# Designing a nanobody against 5-hydroxyisourate hydrolase

The target is a eukaryotic 5-hydroxyisourate hydrolase, an enzyme of uric acid breakdown. The site spans strands and loops, mixing leucines and a tyrosine with polar and charged residues. All structures and binding effects described here are computed, and none is measured.

Target sequence: MVRITSHVLDLGLGRPASGVPVRLERKAGNGWEPVGADGLTTDGDGRVPDLTAGQVGGGDAVGAFRLTFATGGYLAEQHHQTEPFYPEVVITFSVGRQQADQHFHIPLLLSPYGYSSYRGS

Starting nanobody: EVQLVESGGGLVQPGGSLTLSCAASGFTISDRLMAWYRQAPGKKRELVAFILNEHFIIYMDSVKGRFTISRDNAKNSVYLQMNSLRAEDTAVYYCAAGPPGRSEFSWGQGTLVTVSS

Numbering runs sequentially along each chain, with no antibody scheme. At the start, the binder's framework residues Y37, L47 and W107 cover target L11 and G14. Binder L33 in CDR1 and F50, L52 and F56 in CDR2 gather around target L109 and Y118. In CDR3, P99 meets target H7 and L9, and F105 lies against target G14 and R15. Each trial edits the working design, meaning the best binder so far.

1. Q: Is the binder predicted to be worse after I58E than at the start? A: No, it binds better in the model, and the edit is kept. This CDR2 isoleucine only grazes target S116, while glutamate makes no lasting contact, and binder F56 loses target L109. The contacts don't explain the gain, though a charge may suit a position left facing water.

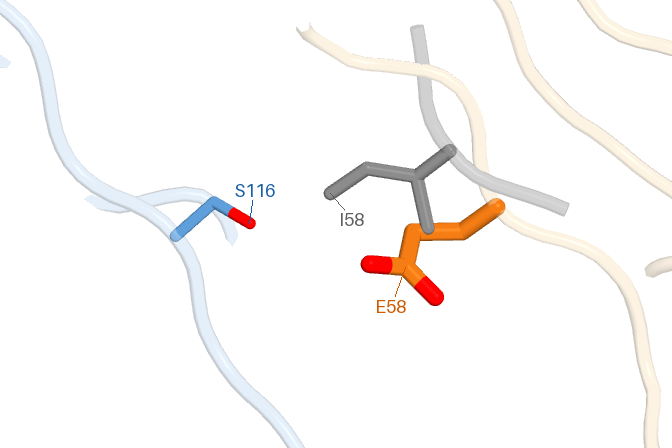
I58E near target S116, with the old side chain gray, the new one orange and target residues blue. Only one of the repeated predictions is pictured each time, with dashes for its possible hydrogen bonds; some don't hold up in repeat predictions, and the text doesn't count them.

2. Q: Does F56V/F105H strengthen or weaken the modelled complex? A: It weakens it greatly. Binder F56 rests on target Y118, and F105 now spans target L11, G14 and R15. The variant cannot be placed reliably. A shorter valine and a more polar histidine could each cost nonpolar contact, so neither can be singled out.

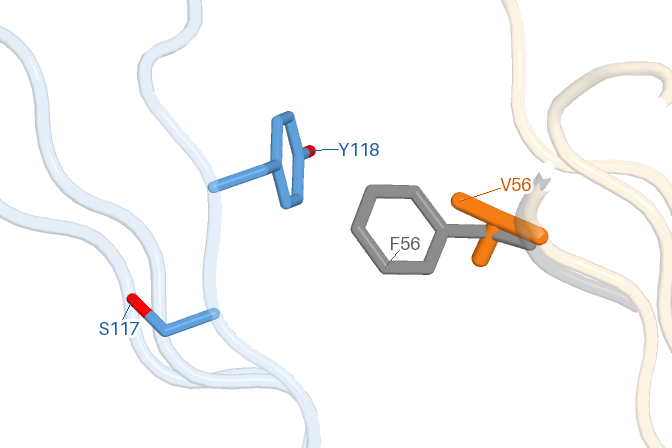
F56V, overlaid on the earlier pose, beside target S117 and Y118.

3. Q: Does L33W/L52F/F56L show enhanced predicted affinity over the working design? A: No, diminished. Before the edits, binder L33 touches target L11 and L109, while L52 and F56 share target Y118. Afterwards no dependable arrangement emerges. The two larger rings may crowd this patch, but their effects are mixed with that of F56L.

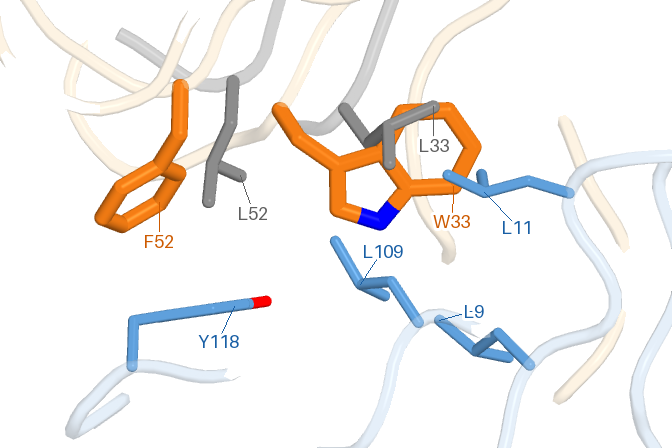
L33W and L52F with target L9, L11, L109 and Y118.

4. Q: With F50I/F56M/S103A, is predicted binding tightened or loosened? A: Loosened, and by a lot. Binder F50 ordinarily bridges target L11 and L109, F56 meets target Y118, and S103 in CDR3 sits against target D45. The edits remove two rings and a hydroxyl, and with no trustworthy structure any of these losses could be responsible.

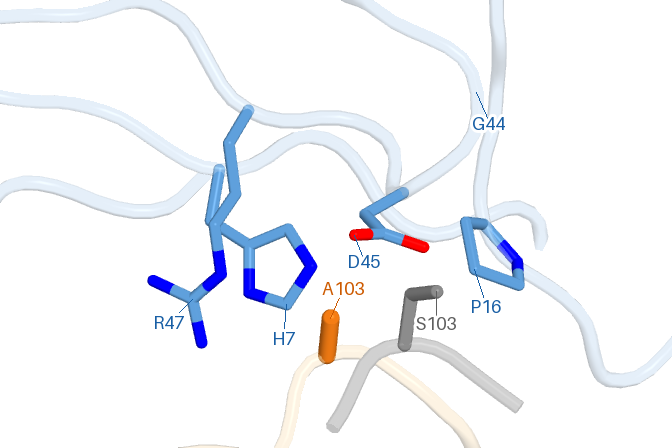
S103A among target H7, P16, D45 and R47.

5. Q: Is L33D/F105Y expected to bind worse than the working design? A: Yes, far worse, and its position on the target is uncertain. Aspartate brings a charge to where leucine meets target L11 and L109, and tyrosine adds a hydroxyl to the ring lying on target L11, G14 and R15. Either polar group could be costly to bury.

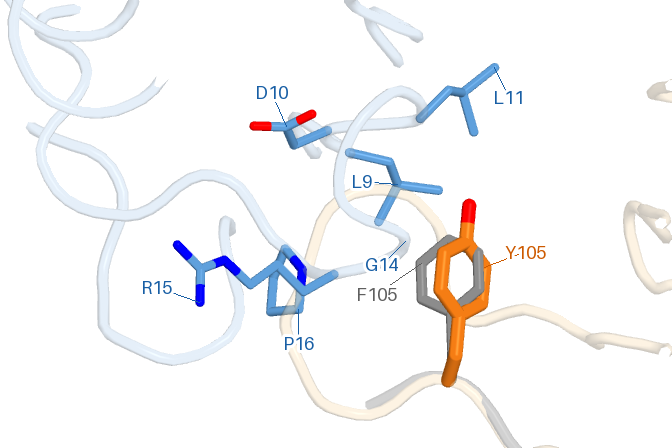
F105Y, overlaid on the earlier pose, near target L11, G14 and R15.

6. Q: Does G101Q strengthen or weaken the predicted complex? A: It does neither, so the working design stands. This CDR3 glycine only brushes target R47, and glutamine finds no steady partner, which probably leaves little to gain or lose.

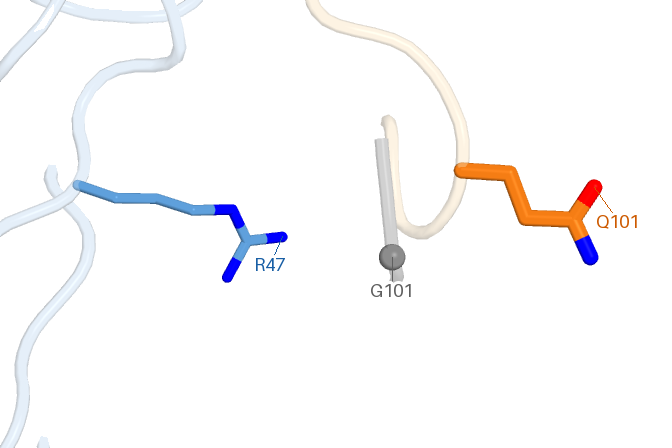
G101Q near target R47.

7. Q: Does the L52S variant show enhanced computed affinity? A: No, diminished. Serine still touches target Y118, and binder E54 gains a hydrogen bond to target S121. However, binder L33 loses target L11, and S103 loses target D45. A small polar side chain likely covers the tyrosine ring less well than leucine does.

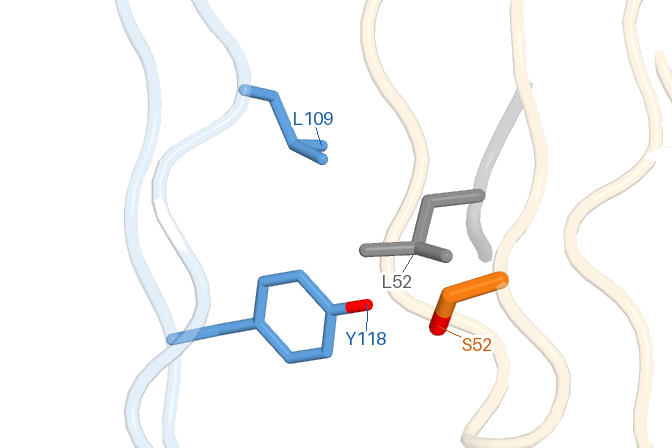
L52S with target L109 and Y118.

8. Q: With P99D/P100E, is modelled binding tightened or loosened? A: Seemingly neither, and the pair is set aside. Binder position 99 trades its packing against target L9 for glancing contacts with target H7, L9 and R47. Where P100 only skims target R47, E100 hydrogen-bonds to it through the backbone and also bonds to target Y118. These changes may cancel.

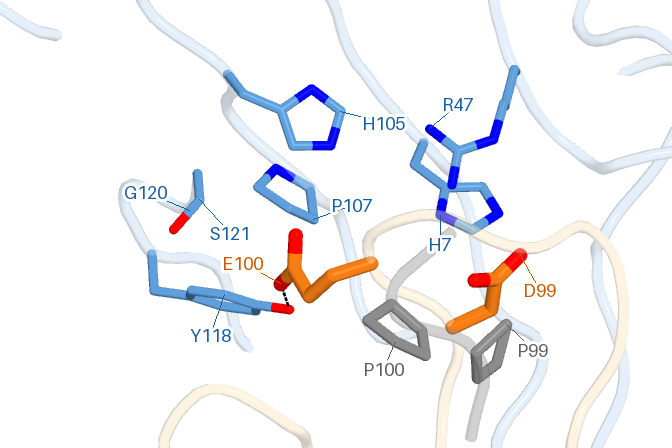
P99D and P100E near target H7, R47 and Y118.

9. Q: Is the binder predicted to be worse after L33M/F105Y? A: Yes, much worse, with no reliable fit. Methionine keeps position 33 nonpolar for target L11 and L109, yet the outcome echoes trial 5. Suspicion falls on the shared tyrosine beside target G14 and R15, though neither trial isolates it.

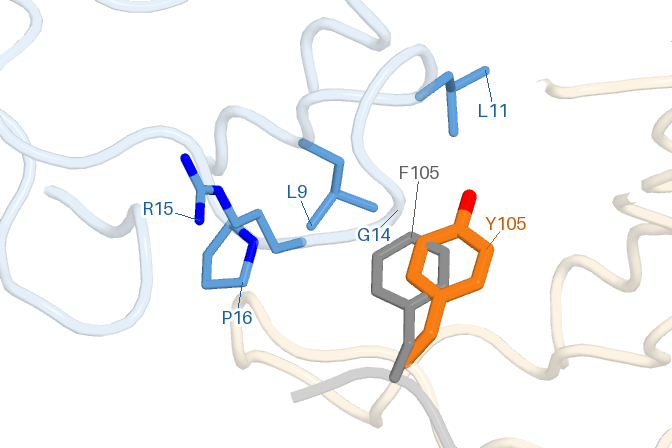
F105Y, superimposed on the earlier pose, with target L9, L11, G14, R15 and P16.

10. Q: Does P99Y/P100D/F105N strengthen or weaken the computed complex? A: It weakens it sharply, leaving no credible docking. The binder's prolines sit by target L9 and R47 and may stiffen CDR3, while asparagine offers little of phenylalanine's surface to the target's L11–R15 loop. Loop shape and packing could both suffer.

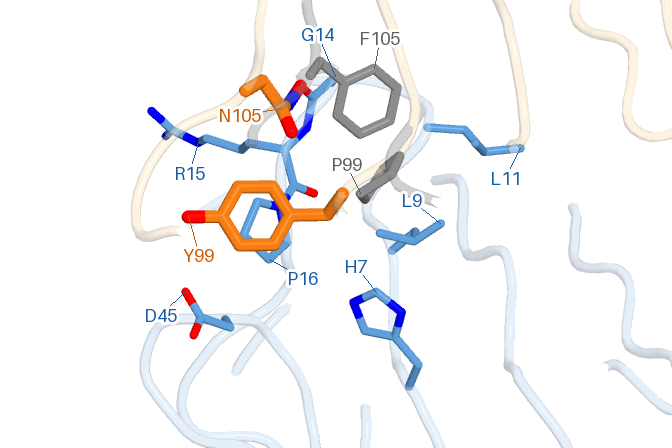
P99Y and F105N with target H7, L9, L11, G14 and R15.

11. Q: Does L52Y/R102Q/F105Y show enhanced predicted affinity? A: No, greatly diminished. In the working design, L52 leans on target Y118, R102 scarcely reaches target R47, and F105 covers the loop around target G14. The variant's contacts are unresolved, but F105Y again accompanies a large loss.

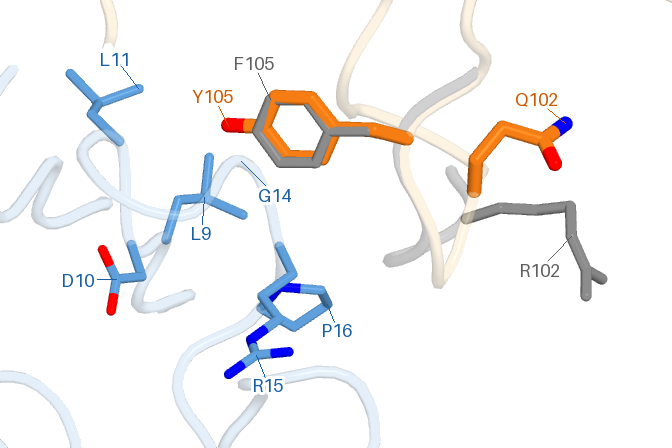
F105Y and R102Q with target L11, G14, R15 and P16.

12. Q: With G101Y, is binding expected to tighten or loosen? A: Apparently neither, so glycine stays. Despite its size, tyrosine makes only the faint contact with target R47 that glycine does. There seems to be room here, but no surface for the ring to settle on.

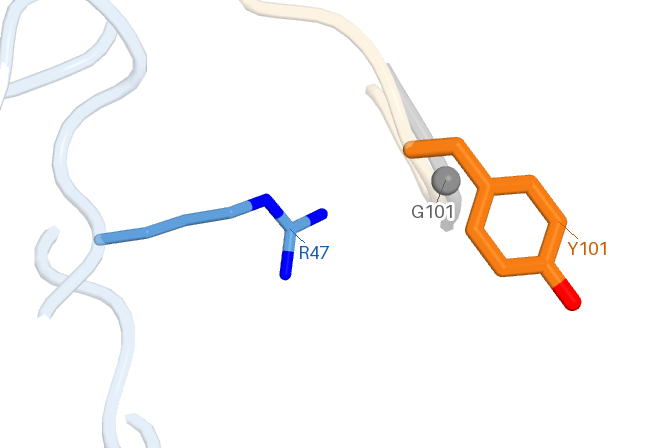
G101Y beside target R47.

13. Q: Does L52V make a worse binder in the model? A: No, it binds about the same and is not adopted. Valine keeps the contact with target Y118, and binder F105 picks up target L9. Set beside serine in trial 7, this suggests that position 52 can be shortened if it stays nonpolar.

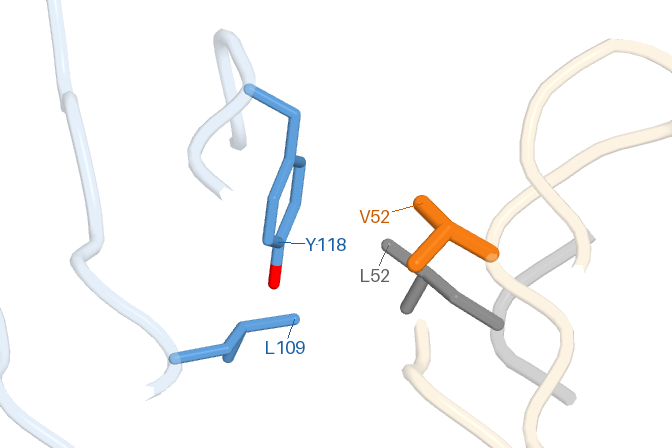
L52V with target L109 and Y118.

14. Q: Does F56L/G98F/P100R strengthen or weaken the predicted complex? A: It strengthens it, and all three edits carry forward. Where glycine has no stable contact, F98 in CDR3 lies against target H7, L9 and P16. Binder L56 keeps target Y118 and adds target S116, while R100 gives up proline's light touch on target R47. Binder L33 loses target L11, and P99 loses target L9. The new ring plausibly outweighs these losses, although it is not tested alone.

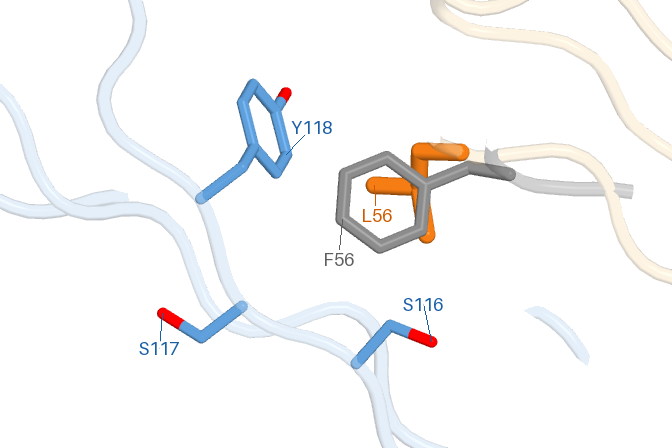
F56L beside target S116, S117 and Y118.

15. Q: Does G101Q/R102E show enhanced modelled affinity over the working design? A: Yes, enhanced, and both edits are kept. The binder shifts, and Q101, in place of a glycine that just reaches target R47, bonds through its backbone to target R47 and S121. It also hydrogen-bonds to target H103 and rests against target H105. E102, replacing an unengaged arginine, lightly touches target R47, whose positive charge may favor it. Binder L33, F98 and P99 gain target Y118, L109 and H7 respectively, while L56 loses target S116 and S103 loses target D45. G101Q is neutral in trial 6, so the gain probably involves E102 or the edits of trial 14.

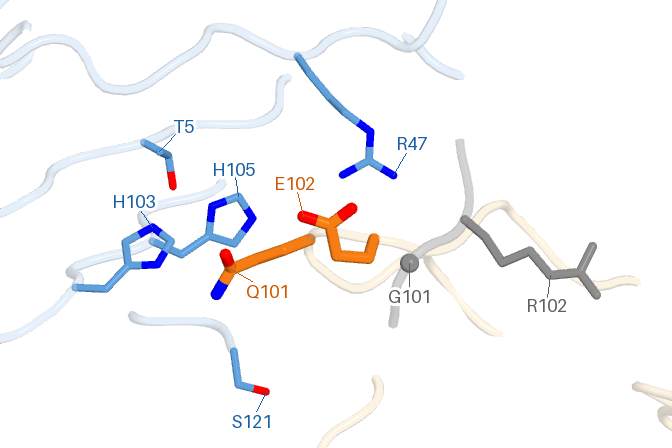
G101Q and R102E near target R47, H103, H105 and S121, with the old binder laid onto the new pose.

16. Q: With P99D, is predicted binding tightened or loosened? A: Tightened, by the look of it, and the edit joins the working design. Aspartate drops proline's contacts with target H7 and L9, and the binder moves again. Its S103 now hydrogen-bonds to target H7 and the backbone of target D45. Binder F98 gains target H7 but leaves target L11 and L109, and L33 leaves target Y118. Removing proline may let CDR3 settle differently, a benefit that seems to depend on its neighbors, given the neutral result of trial 8.

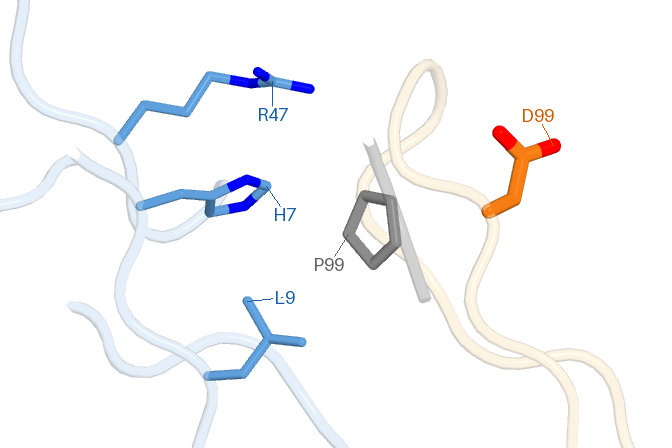
P99D with target H7, L9 and R47.

17. Q: Is the binder expected to be worse after Q101S? A: No, about the same, and glutamine remains. Both residues hydrogen-bond to target R47 through their backbone, so the side chain probably matters little in the current pose.

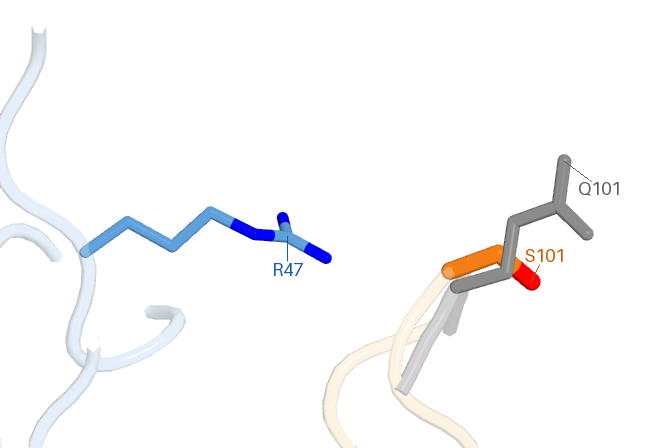
Q101S beside target R47.

18. Q: Does F105Y alone strengthen or weaken the modelled complex? A: It weakens it severely, and phenylalanine stays. Binder F105 lies against target G14 and R15, and one added hydroxyl leaves no convincing bound structure. Perhaps the hydroxyl lacks room or a hydrogen-bond partner. This edit could account for the losses in trials 5, 9 and 11, though its companions may contribute.

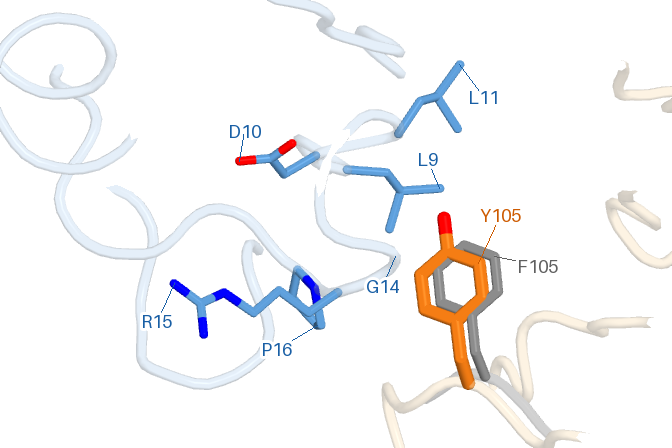
F105Y among target L9, D10, L11, G14, R15 and P16.

The best design comes from trial 16. It carries F56L/I58E/G98F/P99D/P100R/G101Q/R102E and is predicted to bind far better than the start, with moderate confidence in its interface.

Final sequence: EVQLVESGGGLVQPGGSLTLSCAASGFTISDRLMAWYRQAPGKKRELVAFILNEHLIEYMDSVKGRFTISRDNAKNSVYLQMNSLRAEDTAVYYCAAFDRQESEFSWGQGTLVTVSS

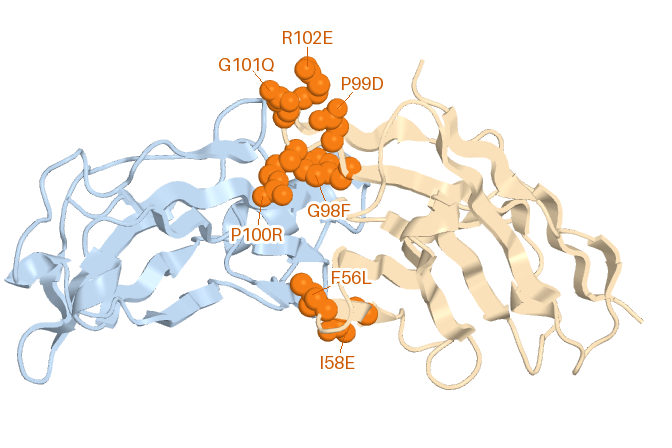
The final complex, with the target pale blue, the binder pale orange and the changed side chains as orange spheres.

The predictions favor a nonpolar core with a polar edge. Binder L33, L47 and F50 cover target L11 and L109, while Y37, F105 and W107 surround target G14, with Y37 also bonding to the backbone of target L11. Of these, only F105 is tested alone, and it should stay phenylalanine. Target Y118 suits leucine or valine at binder position 52 and accepts leucine at 56. Glutamate is preferred to isoleucine at 58.

In CDR3, the favored combination places F98 over target H7 and L9, with acidic residues at 99 and 102 and S103 bonding to target H7 and D45. Binder positions 100 and 101 hold target R47 through their backbones, and 101 tolerates varied side chains. The predictions argue against tyrosine at 105 and serine at 52 and, less surely because the edits come in groups, against other replacements at 105, charge or bulk at 33, and losing the ring at 50.